# Fitting an antibody to an acidic face of a histidine kinase

The surface this antibody Fv covers on a Sulfitobacter histidine kinase is mostly helical. Glutamates and aspartates run across it, interspersed with hydrophobic side chains, so a binder meets negative charge and greasy patches side by side.

Target sequence: MIDWLKINSLRDEIGKDDFPEVVEIFIEEVAEMISGLPPKGSRDTLGADLHALKGSALNLGFADFANLCQIGETRAANGDAAGIELEPILKCYEESKNAFLSGLENGKLT

Starting Fv: VH: QVKLVESGGGVVQPGRSLRLSCEASGFSISFFYIHWVRQAPGKGLEWVAVITGIMDRKYYADSVKGRFTISRDNSKNTVFMQMDSLRAEDTAVYYCHRRNNTRGSGTSYWGQGTLVTVSS VL: DIQMTQSPSTLSASVGDRVTITCRASQFIDDNLAWYQQKPGKAPKLLIYKASNLQSGVPSRFSGSGSETHFTLTISSLQPDDVATYYCQESGSRTLTFGQGTKVEIK

Co-folded model of the target and the binder:
């Protein structure tokens, strides 16, 4: 679900002083993107939206969420954006976010 | 040390194009909101554009929408602004800015600015 | 979109005077407001963040107050080095909105 080795590497790259700000920016950006998904948004752009979410997920080590975004992106690329089931993708994001925030509090960063 | 350095300003005729660069050091631009803010001679500060963090979303002031394009190259740690169809009212010093976050120490970073003059 | 209105546009005072600049937001912005000082030919310098927090290295004669839609920047005893233009800026959204600025001069 969460690649904590990736997160530790990212924190080291960013620096400890800036890392909390980057976490806040990430959560804010993903929440904004999700709020613009169908039914509020269009399925015409859903492939591009899932591609962007996948990129963010990989940068933060949200491995399971990134995989589901990839599967949806591939379906959109094959002309089946209407068939993409968003509920499992969004549920995986919420679970990943909660595991990530809990892990930050419980000292998963070394 | 966080540092932002703008370049690419100059004197051009109306209808021409310029490309501004903002080179960052001391942090990775791929994770932060980077803004362009401009100031016409004798006038106040005007927000122009932003590129967001990881999502790479772009937002523009109405006055430049459709004419200006913000982008970045993470391998060069540089933000760009392509300015097309320039008008006299685009004459300004253009600042690159990483703004303070609202939860932390309140740090705020600005470049020195680069002057764009659009005149016939 | 949020509009930020500063007053006065220009302020002239003597060294040692208490100076107050106001900023009003067109809608609720909580305490998400910054104050900047700008001298000619220089980039803006952050003075106050989150309405009332003094940025490191800024003299203690500067203070900020207010919340919601009404904010003030106060210079308790104006010094020659404080001659500048001051801007408020809404700081809680992904875009930025600046007040029009207040030019402070010494009589």
């Amino acid at each position: 679900m969460i690649d904590w080795l990736k997160i530790n590497s990212l924190r080291d790259e960013i620096g400890k002083d800036d890392f909390p700000e980057v976490v806040e920016i990430f959560i804010e950006e993903v929440a904004e993107m999700i709020s613009g998904l169908p039914p509020k948004g269009s399925r015409d752009t859903l492939g591009a939206d899932l591609h962007a979410l996948k990129g963010s997920a990989l940068n933060l080590g949200f491995a399971d969420f990134a995989n589901l975004c990839q599967i949806g992106e591939t379906r959109a690329a094959n002309g089946d954006a209407a068939g993409i089931e968003l509920e499992p993708i969004l549920k995986c994001y919420e679970e990943s976010k909660n595991a990530f925030l809990s892990g930050l509090e419980n000292g998963k960063l070394t | 040390q966080v540092k932002l350095v703008e370049s690419g300003g100059g004197v051009v005729q109306p209808g021409r194009s310029l490309r501004l660069s903002c080179e960052a050091s001391g942090f990775s631009i791929s994770f932060f909101y980077i803004h362009w803010v401009r100031q016409a001679p004798g006038k106040g500060l005007e927000w122009v554009a932003v590129i967001t963090g990881i999502m790479d979303r772009k937002y523009y002031a109405d006055s430049v929408k459709g004419r200006f394009t913000i982008s970045r190259d993470n391998s060069k740690n540089t933000v760009f602004m392509q300015m097309d169809s320039l008008r006299a009212e685009d004459t300004a010093v253009y600042y690159c800015h990483r703004r303070n976050n609202t939860r932390g120490s309140g740090t705020s970073y600005w470049g020195q600015g680069t002057l764009v003059t659009v005149s016939s | 979109d949020i509009q930020m209105t500063q007053s006065p546009s220009t302020l002239s005072a003597s060294v040692g005077d208490r100076v107050t600049i106001t900023c009003r937001a067109s809608q609720f912005i909580d305490d998400n407001l910054a104050w900047y000082q700008q001298k000619p030919g220089k980039a803006p310098k952050l003075l106050i963040y989150k309405a009332s927090n003094l940025q490191s290295g800024v003299p203690s004669r500067f203070s900020g107050s207010g919340s919601e839609t009404h904010f003030t920047l106060t210079i308790s005893s104006l010094q020659p080095d404080d001659v500048a233009t001051y801007y408020c800026q809404e700081s809680g959204s992904r875009t930025l909105t600046f007040g029009q600025g207040t030019k402070v001069e010494i009589k």

All structures and binding effects here are computed, not measured. Antibody residues carry a VH or VL label, unlabelled residues belong to the target, and numbering is sequential along each chain. A script makes each variant by mutating the best design so far, called the reference.

## Variant 1

VH Phe27Asp replaces a ring that only grazes Asp18, and VH Arg103Leu removes a salt bridge to Glu24. Per the model, the pair probably does little to affinity, and the starting design remains the reference. VH Asp27 lies against Ile14, and VH Leu103 against Pro20 and Glu24. The added packing may offset the lost charge pair.

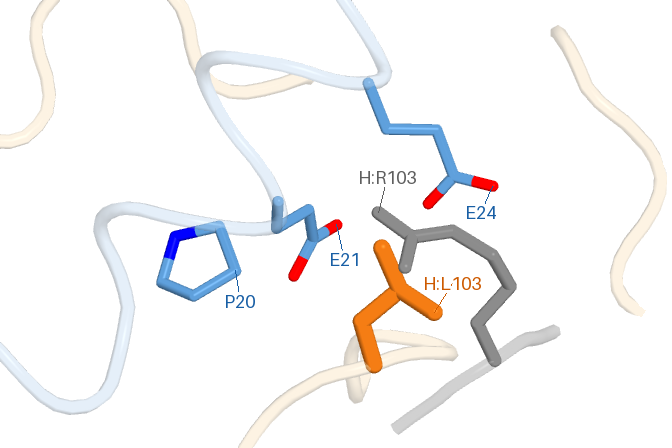
VH Arg103Leu beside Pro20, Glu21 and Glu24, with the old side chain gray, the new one orange and target residues blue. Throughout, dashed lines are the polar contacts of just the one model drawn; the discussion ignores those that don't recur across predictions.

## Variant 2

VH Phe31Tyr adds a hydroxyl to a ring resting on Leu10, Ile14 and Val22, while VH Ile54Leu reshapes a side chain touching Ser56. Grafting both onto the reference improves its predicted grip, making this the new reference. VH Tyr31 keeps the hydrophobic contacts and hydrogen-bonds to Glu13. VH Leu54 moves to Asn59, retaining its backbone bond to Glu29. Either change could supply the gain.

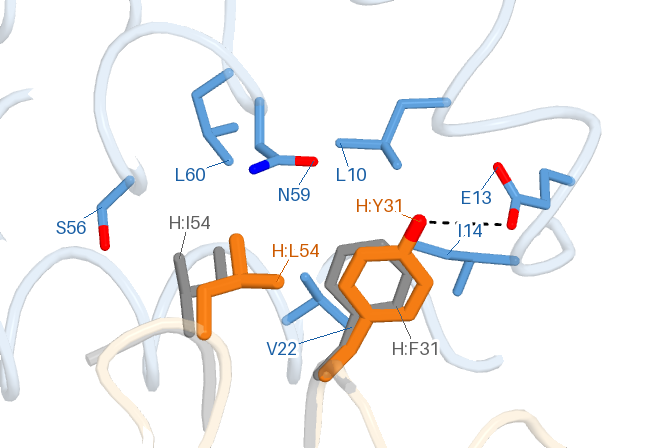
VH Phe31Tyr and VH Ile54Leu with Leu10, Glu13, Ile14, Val22, Ser56 and Asn59.

## Variant 3

VH Tyr31Phe removes the hydroxyl bonded to Glu13, while VH Arg99Lys and VL Arg94Lys replace arginines paired with Glu28 and Glu32, respectively. Bearing these mutations, the antibody is predicted to bind less strongly. VL Lys94 keeps its salt bridge, but VH Lys99 makes no lasting contact and VH Phe31 lets go of Glu13. Together, the lost polar contacts may explain the decline.

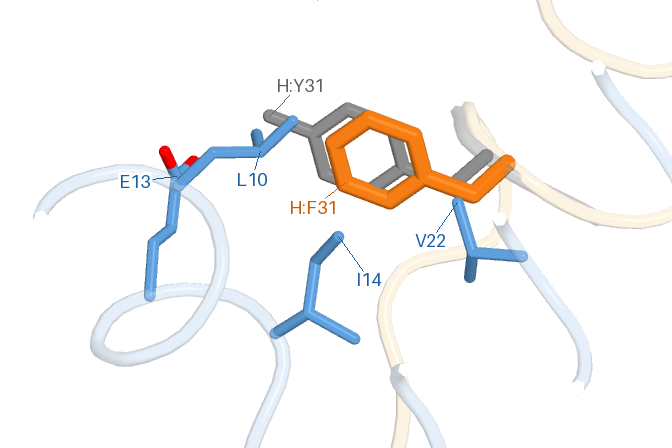
VH Tyr31Phe beside Leu10, Glu13, Ile14 and Val22.

## Variant 4

VH Arg98Tyr changes a CDR-H3 residue that forms a salt bridge with Asp18. Per the model, this mutation probably lowers affinity sharply. The tyrosine hardly reaches Asp18, and its loop loses contacts with Glu21, Glu24 and Glu28. The arginine's positive charge likely helps hold CDR-H3 against this acidic stretch.

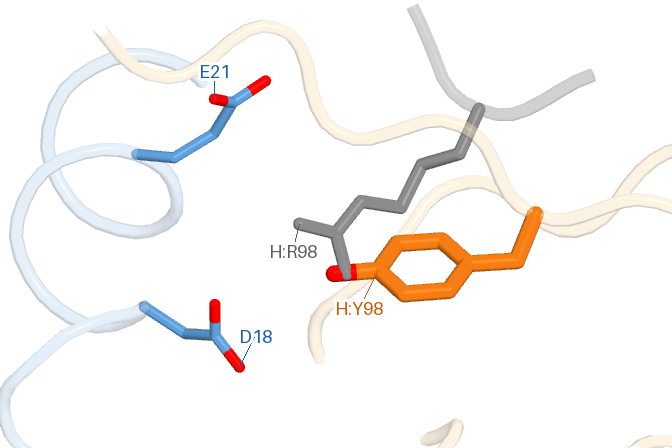
VH Arg98Tyr near Asp18 and Glu21.

## Variant 5

VH Tyr33His alters a ring on Ile25 and Glu29, VH Met55Tyr replaces a side chain nestled among Glu29, Val30, Met33, Leu53 and Ser56, and VH Arg98Tyr again removes the Asp18 bridge. Adding all three loosens the reference's predicted grip. VH Tyr55 hydrogen-bonds to Ser56 and VH Tyr98 to Asp18, but VH His33 touches only Ile25, and CDR-H2 loses its backbone bonds to Glu29. The new contacts apparently fall short of compensating.

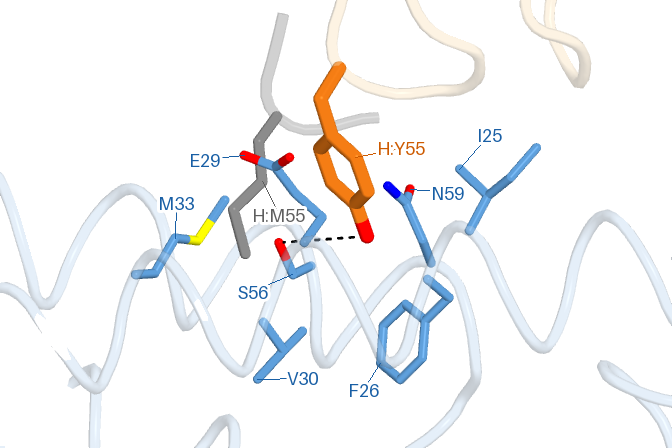
VH Met55Tyr among Phe26, Glu29, Val30, Met33 and Ser56.

## Variant 6

VH Tyr31His shrinks the ring covering Leu10, Glu13, Ile14 and Val22, and VL Ser93Phe enlarges a residue with no stable contact. With these mutations, the antibody is expected to bind far less strongly. VL Phe93 reaches Ile25 and Glu28, but VH His31 gives up Leu10 and Glu13, and VH Arg99 loses Glu28. Histidine may be too small and polar for this patch, though either mutation could be responsible.

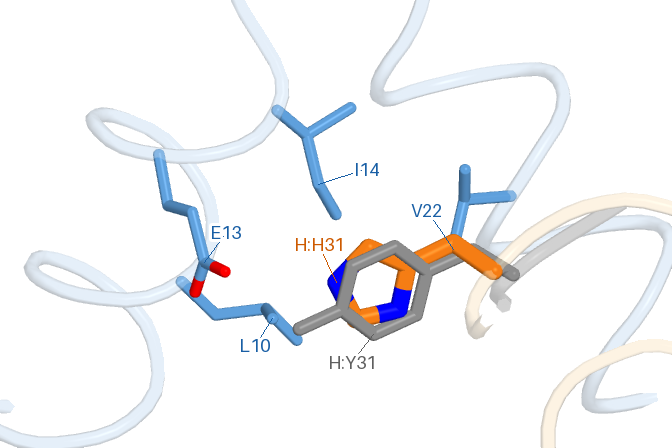
VH Tyr31His beside Leu10, Glu13, Ile14 and Val22.

## Variant 7

VH Gly53Arg adds a long side chain where the backbone bonds to Glu29, and VH Asp56His replaces a residue that just brushes that glutamate. The model suggests that the pair lowers affinity. VH Arg53 keeps the backbone bond and touches Ile25, VH His56 finds no steady partner, and VH Thr52 loses its bond to Glu29. Extra bulk may disturb the loop despite the complementary charge.

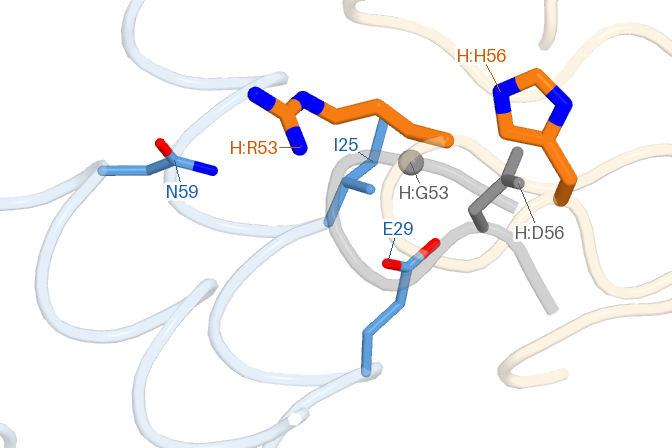
VH Gly53Arg and VH Asp56His near Ile25, Glu29 and Asn59.

## Variant 8

VH Tyr31Phe removes the Glu13 hydrogen bond, while VH Gly53Ala and VH Leu54Ala change residues whose backbones bind Glu29, the leucine also touching Asn59. Grafting these onto the reference leaves its predicted grip about the same, and they are not kept. Both alanines preserve the backbone bonds, which may matter more here than the lost contacts with Glu13 and Asn59.

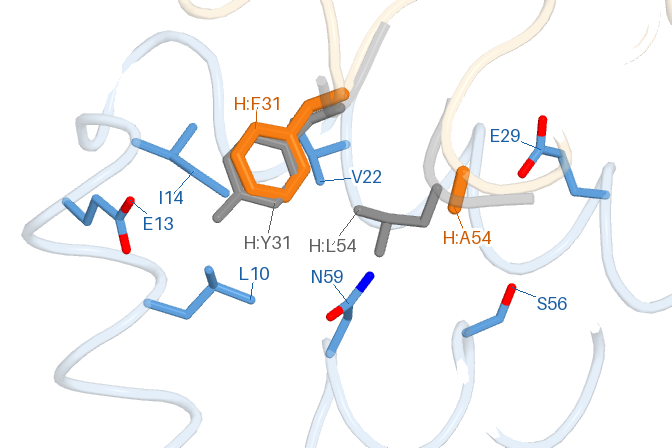
VH Tyr31Phe and VH Leu54Ala with Glu13, Ile14, Glu29 and Asn59.

## Variant 9

VH Phe32Lys puts a positive charge in place of a ring lying across Asp18, Glu21 and Val22. Bearing this mutation, the antibody is predicted to bind much less strongly. The lysine pairs with Asp18 and bonds to the Ile14 backbone, but the Glu21 and Val22 packing disappears, as do backbone bonds from VH Gly53 and VH Leu54 to Glu29. A salt bridge seems a poor substitute for the ring's shape.

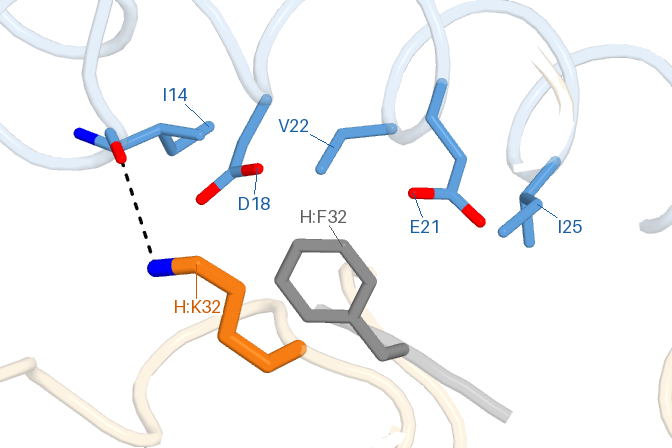
VH Phe32Lys among Ile14, Asp18, Glu21 and Val22.

## Variant 10

VH Gly53Tyr places a ring where the backbone binds Glu29, and VH Asn101Ser shortens a residue touching Glu21. Per the model, the combination probably lowers affinity. VH Ser101 keeps its contact. VH Tyr53 reaches Val22, Ile25 and Phe26, but VH positions 52 to 54 lose their hydrogen bonds to Glu29, again suggesting crowding.

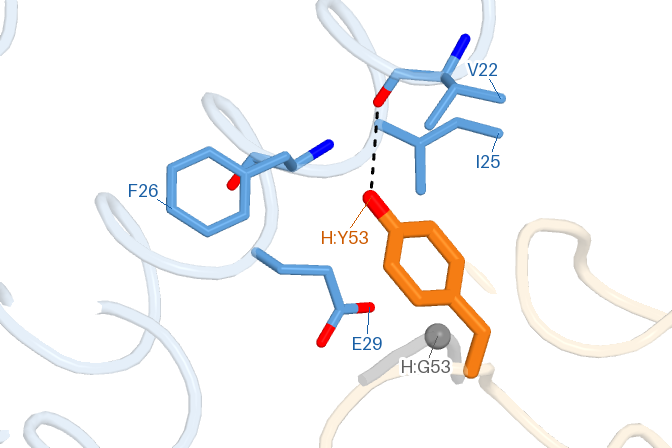
VH Gly53Tyr beside Val22, Ile25, Phe26 and Glu29.

## Variant 11

VH Ser28Ile and VH Asn100His change residues without lasting target contacts, while VH Gly53Ala adds a methyl beside a backbone bond to Glu29. Grafting on the trio tightens the predicted grip, and this becomes the reference. VH Ile28 meets Glu13, VH His100 rests on Ile25 and hydrogen-bonds to Glu28, and VH Ala53 keeps its backbone bond. The broader interface plausibly helps, though no single mutation can be credited.

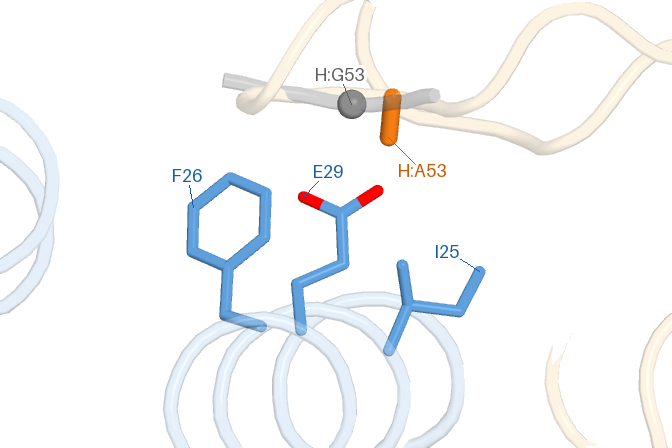
VH Gly53Ala near Ile25, Phe26 and Glu29.

## Variant 12

VH Tyr31Phe drops the hydroxyl bonded to Glu13. VH Ala53Asn and VH Met55Asn alter residues whose backbones bind Glu29, the methionine also touching Met33. Carrying all three, the antibody is expected to bind less strongly. VH Phe31 stays well packed and VH Asn53 bonds to Glu29, but VH Asn55 scarcely reaches the target and VH His100 disengages. Lost packing is a plausible cause.

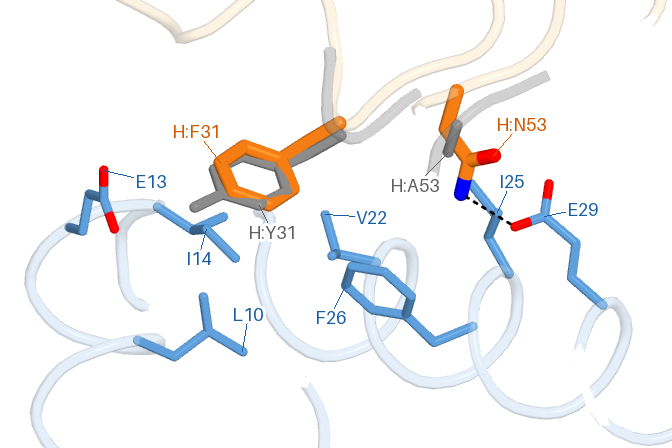
VH Tyr31Phe and VH Ala53Asn with Glu13, Val22, Phe26 and Glu29.

## Variant 13

VH Thr52Tyr enlarges a residue that now only skims Glu29. Per the model, it probably boosts affinity, and the variant becomes the reference. The ring settles on Ile25 and Glu29, and the antibody shifts: VH Tyr31 switches its hydrogen bond from Glu13 to Asn59, VH Tyr33 gains one to Glu28, and VH Ala53 releases Glu29. Tyrosine likely fills space that threonine leaves open.

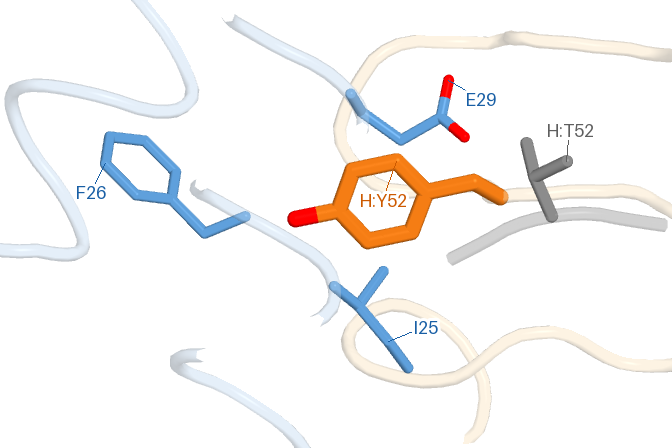
VH Thr52Tyr beside Ile25, Phe26 and Glu29.

## Variant 14

VH Met55Phe stiffens a side chain touching Glu29, Val30, Met33 and Ser56, while VH Gly104Thr changes a residue with no steady contact. Introducing both loosens the reference's predicted grip. VH Phe55 keeps those partners and adds Phe26, and VH Thr104 stays unengaged. Neighboring contacts with Met33, Ser56 and Asn59 are lost while others appear, so the contacts give no clear explanation.

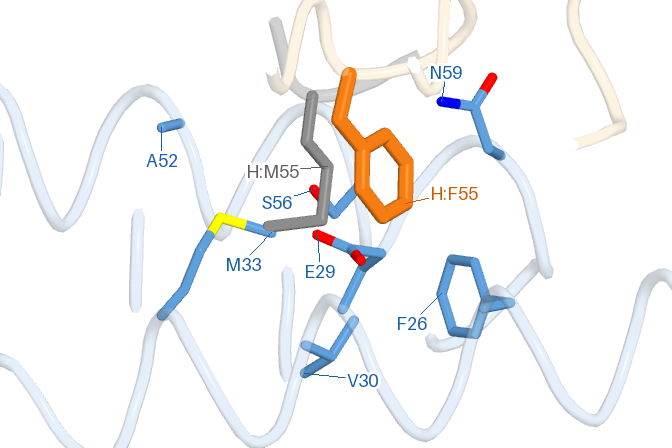
VH Met55Phe among Phe26, Glu29, Val30, Met33 and Ser56.

## Variant 15

VH Phe27Lys changes a residue currently without a stable contact, and VH Met55Trp enlarges the side chain on Glu29, Val30, Met33 and Ser56. Bearing both, the antibody is predicted to bind about as strongly, so the reference stands. VH Lys27 pairs with Asp18, and VH Trp55 adds Phe26 and a hydrogen bond to Asn59. Losses elsewhere, including VH Tyr31's bond to Asn59, may cancel these gains.

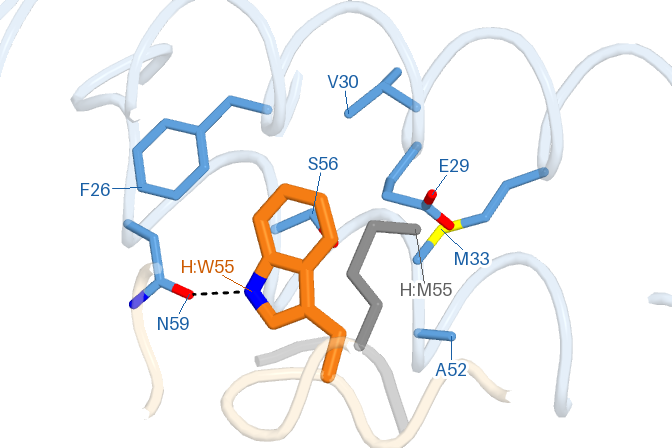
VH Met55Trp among Phe26, Val30, Met33, Ser56 and Asn59.

## Variant 16

VH Arg57Pro replaces an arginine that pairs with Glu29 and leans on Met33, while VH Ser105His alters a residue with no regular partner. The model indicates that the pair greatly lowers affinity. VH Pro57 only grazes Glu29, and VH His105 gains no lasting contact. The missing salt bridge and proline's constraint on the backbone are likely contributors.

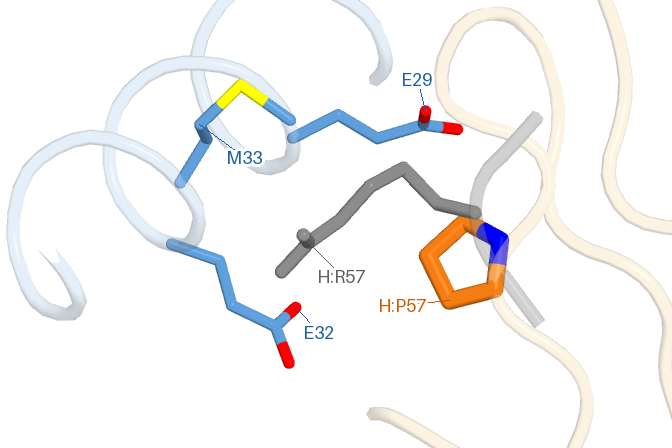
VH Arg57Pro near Glu29, Glu32 and Met33.

## Variant 17

VH Phe32Ile removes the ring on Asp18, Glu21 and Val22, and VH Tyr33Val removes one that covers Ile25 and hydrogen-bonds to Glu28 and Glu29. Grafting both onto the reference severely weakens its predicted grip. VH Ile32 makes only glancing contacts, and VH Val33 retains just Ile25. These smaller, branched side chains seem unable to span the same surface.

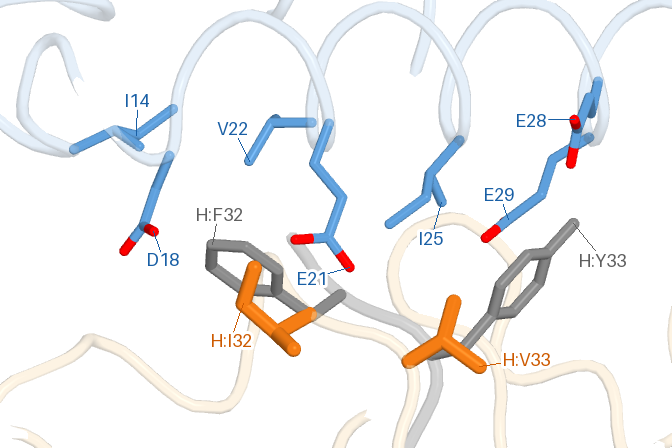
VH Phe32Ile and VH Tyr33Val with Asp18, Glu21, Val22, Ile25, Glu28 and Glu29.

## Variant 18

VH Asn101Arg changes a residue that bonds to Asp18 and the Asp17 backbone and touches Glu21. VL Arg94Tyr replaces an arginine bridging Glu28, Glu29 and Glu32. With both mutations, the antibody is expected to bind less strongly. VH Arg101 forms a salt bridge and VL Tyr94 a hydrogen bond, both with Glu29. Converging on one glutamate probably fails to replace the wider network.

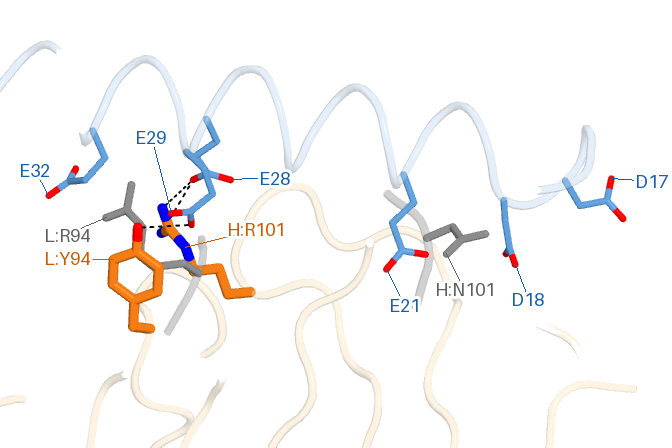
VL Arg94Tyr and VH Asn101Arg with Asp17, Asp18, Glu28, Glu29 and Glu32.

## The final design

The best design is variant 13, predicted to bind far better than the start, with a confidently modelled interface. Its mutations are all in VH: Ser28Ile, Phe31Tyr, Thr52Tyr, Gly53Ala, Ile54Leu and Asn100His.

Final Fv: VH: QVKLVESGGGVVQPGRSLRLSCEASGFIISYFYIHWVRQAPGKGLEWVAVIYALMDRKYYADSVKGRFTISRDNSKNTVFMQMDSLRAEDTAVYYCHRRHNTRGSGTSYWGQGTLVTVSS VL: DIQMTQSPSTLSASVGDRVTITCRASQFIDDNLAWYQQKPGKAPKLLIYKASNLQSGVPSRFSGSGSETHFTLTISSLQPDDVATYYCQESGSRTLTFGQGTKVEIK

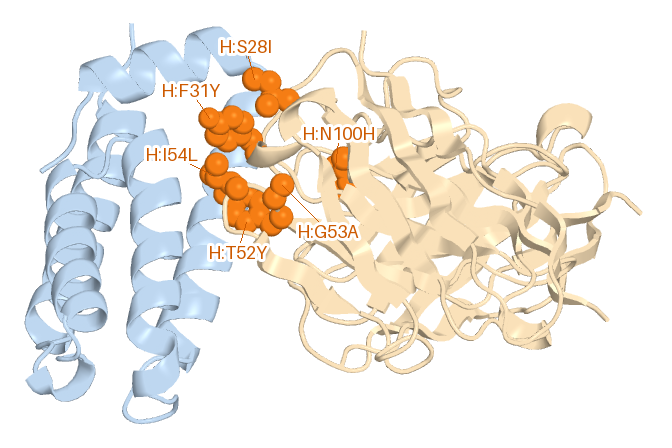
The final complex, with the target pale blue, the antibody pale orange and side chains that differ from the start as orange spheres.

## What this target wants

The predictions favor aromatic rings over the target's hydrophobic patches: VH Tyr31 on Leu10, Ile14 and Val22, VH Phe32 on Val22 and its acidic neighbors, and VH Tyr33 and VH Tyr52 on Ile25 and Glu29. VH Leu54 covers Ser56 and Asn59, while a large hydrophobic residue at VH 55 suits Val30 and Met33. No variant replacing that methionine comes out ahead.

They also favor arginines placed against particular acids: VH Arg98 at Asp18, VH Arg57 at Glu29, and VL Arg94 across Glu28, Glu29 and Glu32. The evidence is cleanest for VH Phe32, VH Tyr52 and VH Arg98, where single mutations isolate the effect.

The predictions argue against shrinking the CDR-H1 rings at VH 31 to 33, removing those arginines, or going larger than alanine at VH 53. Even on this acidic surface, they favor keeping a well-seated ring over trading it for another positive charge.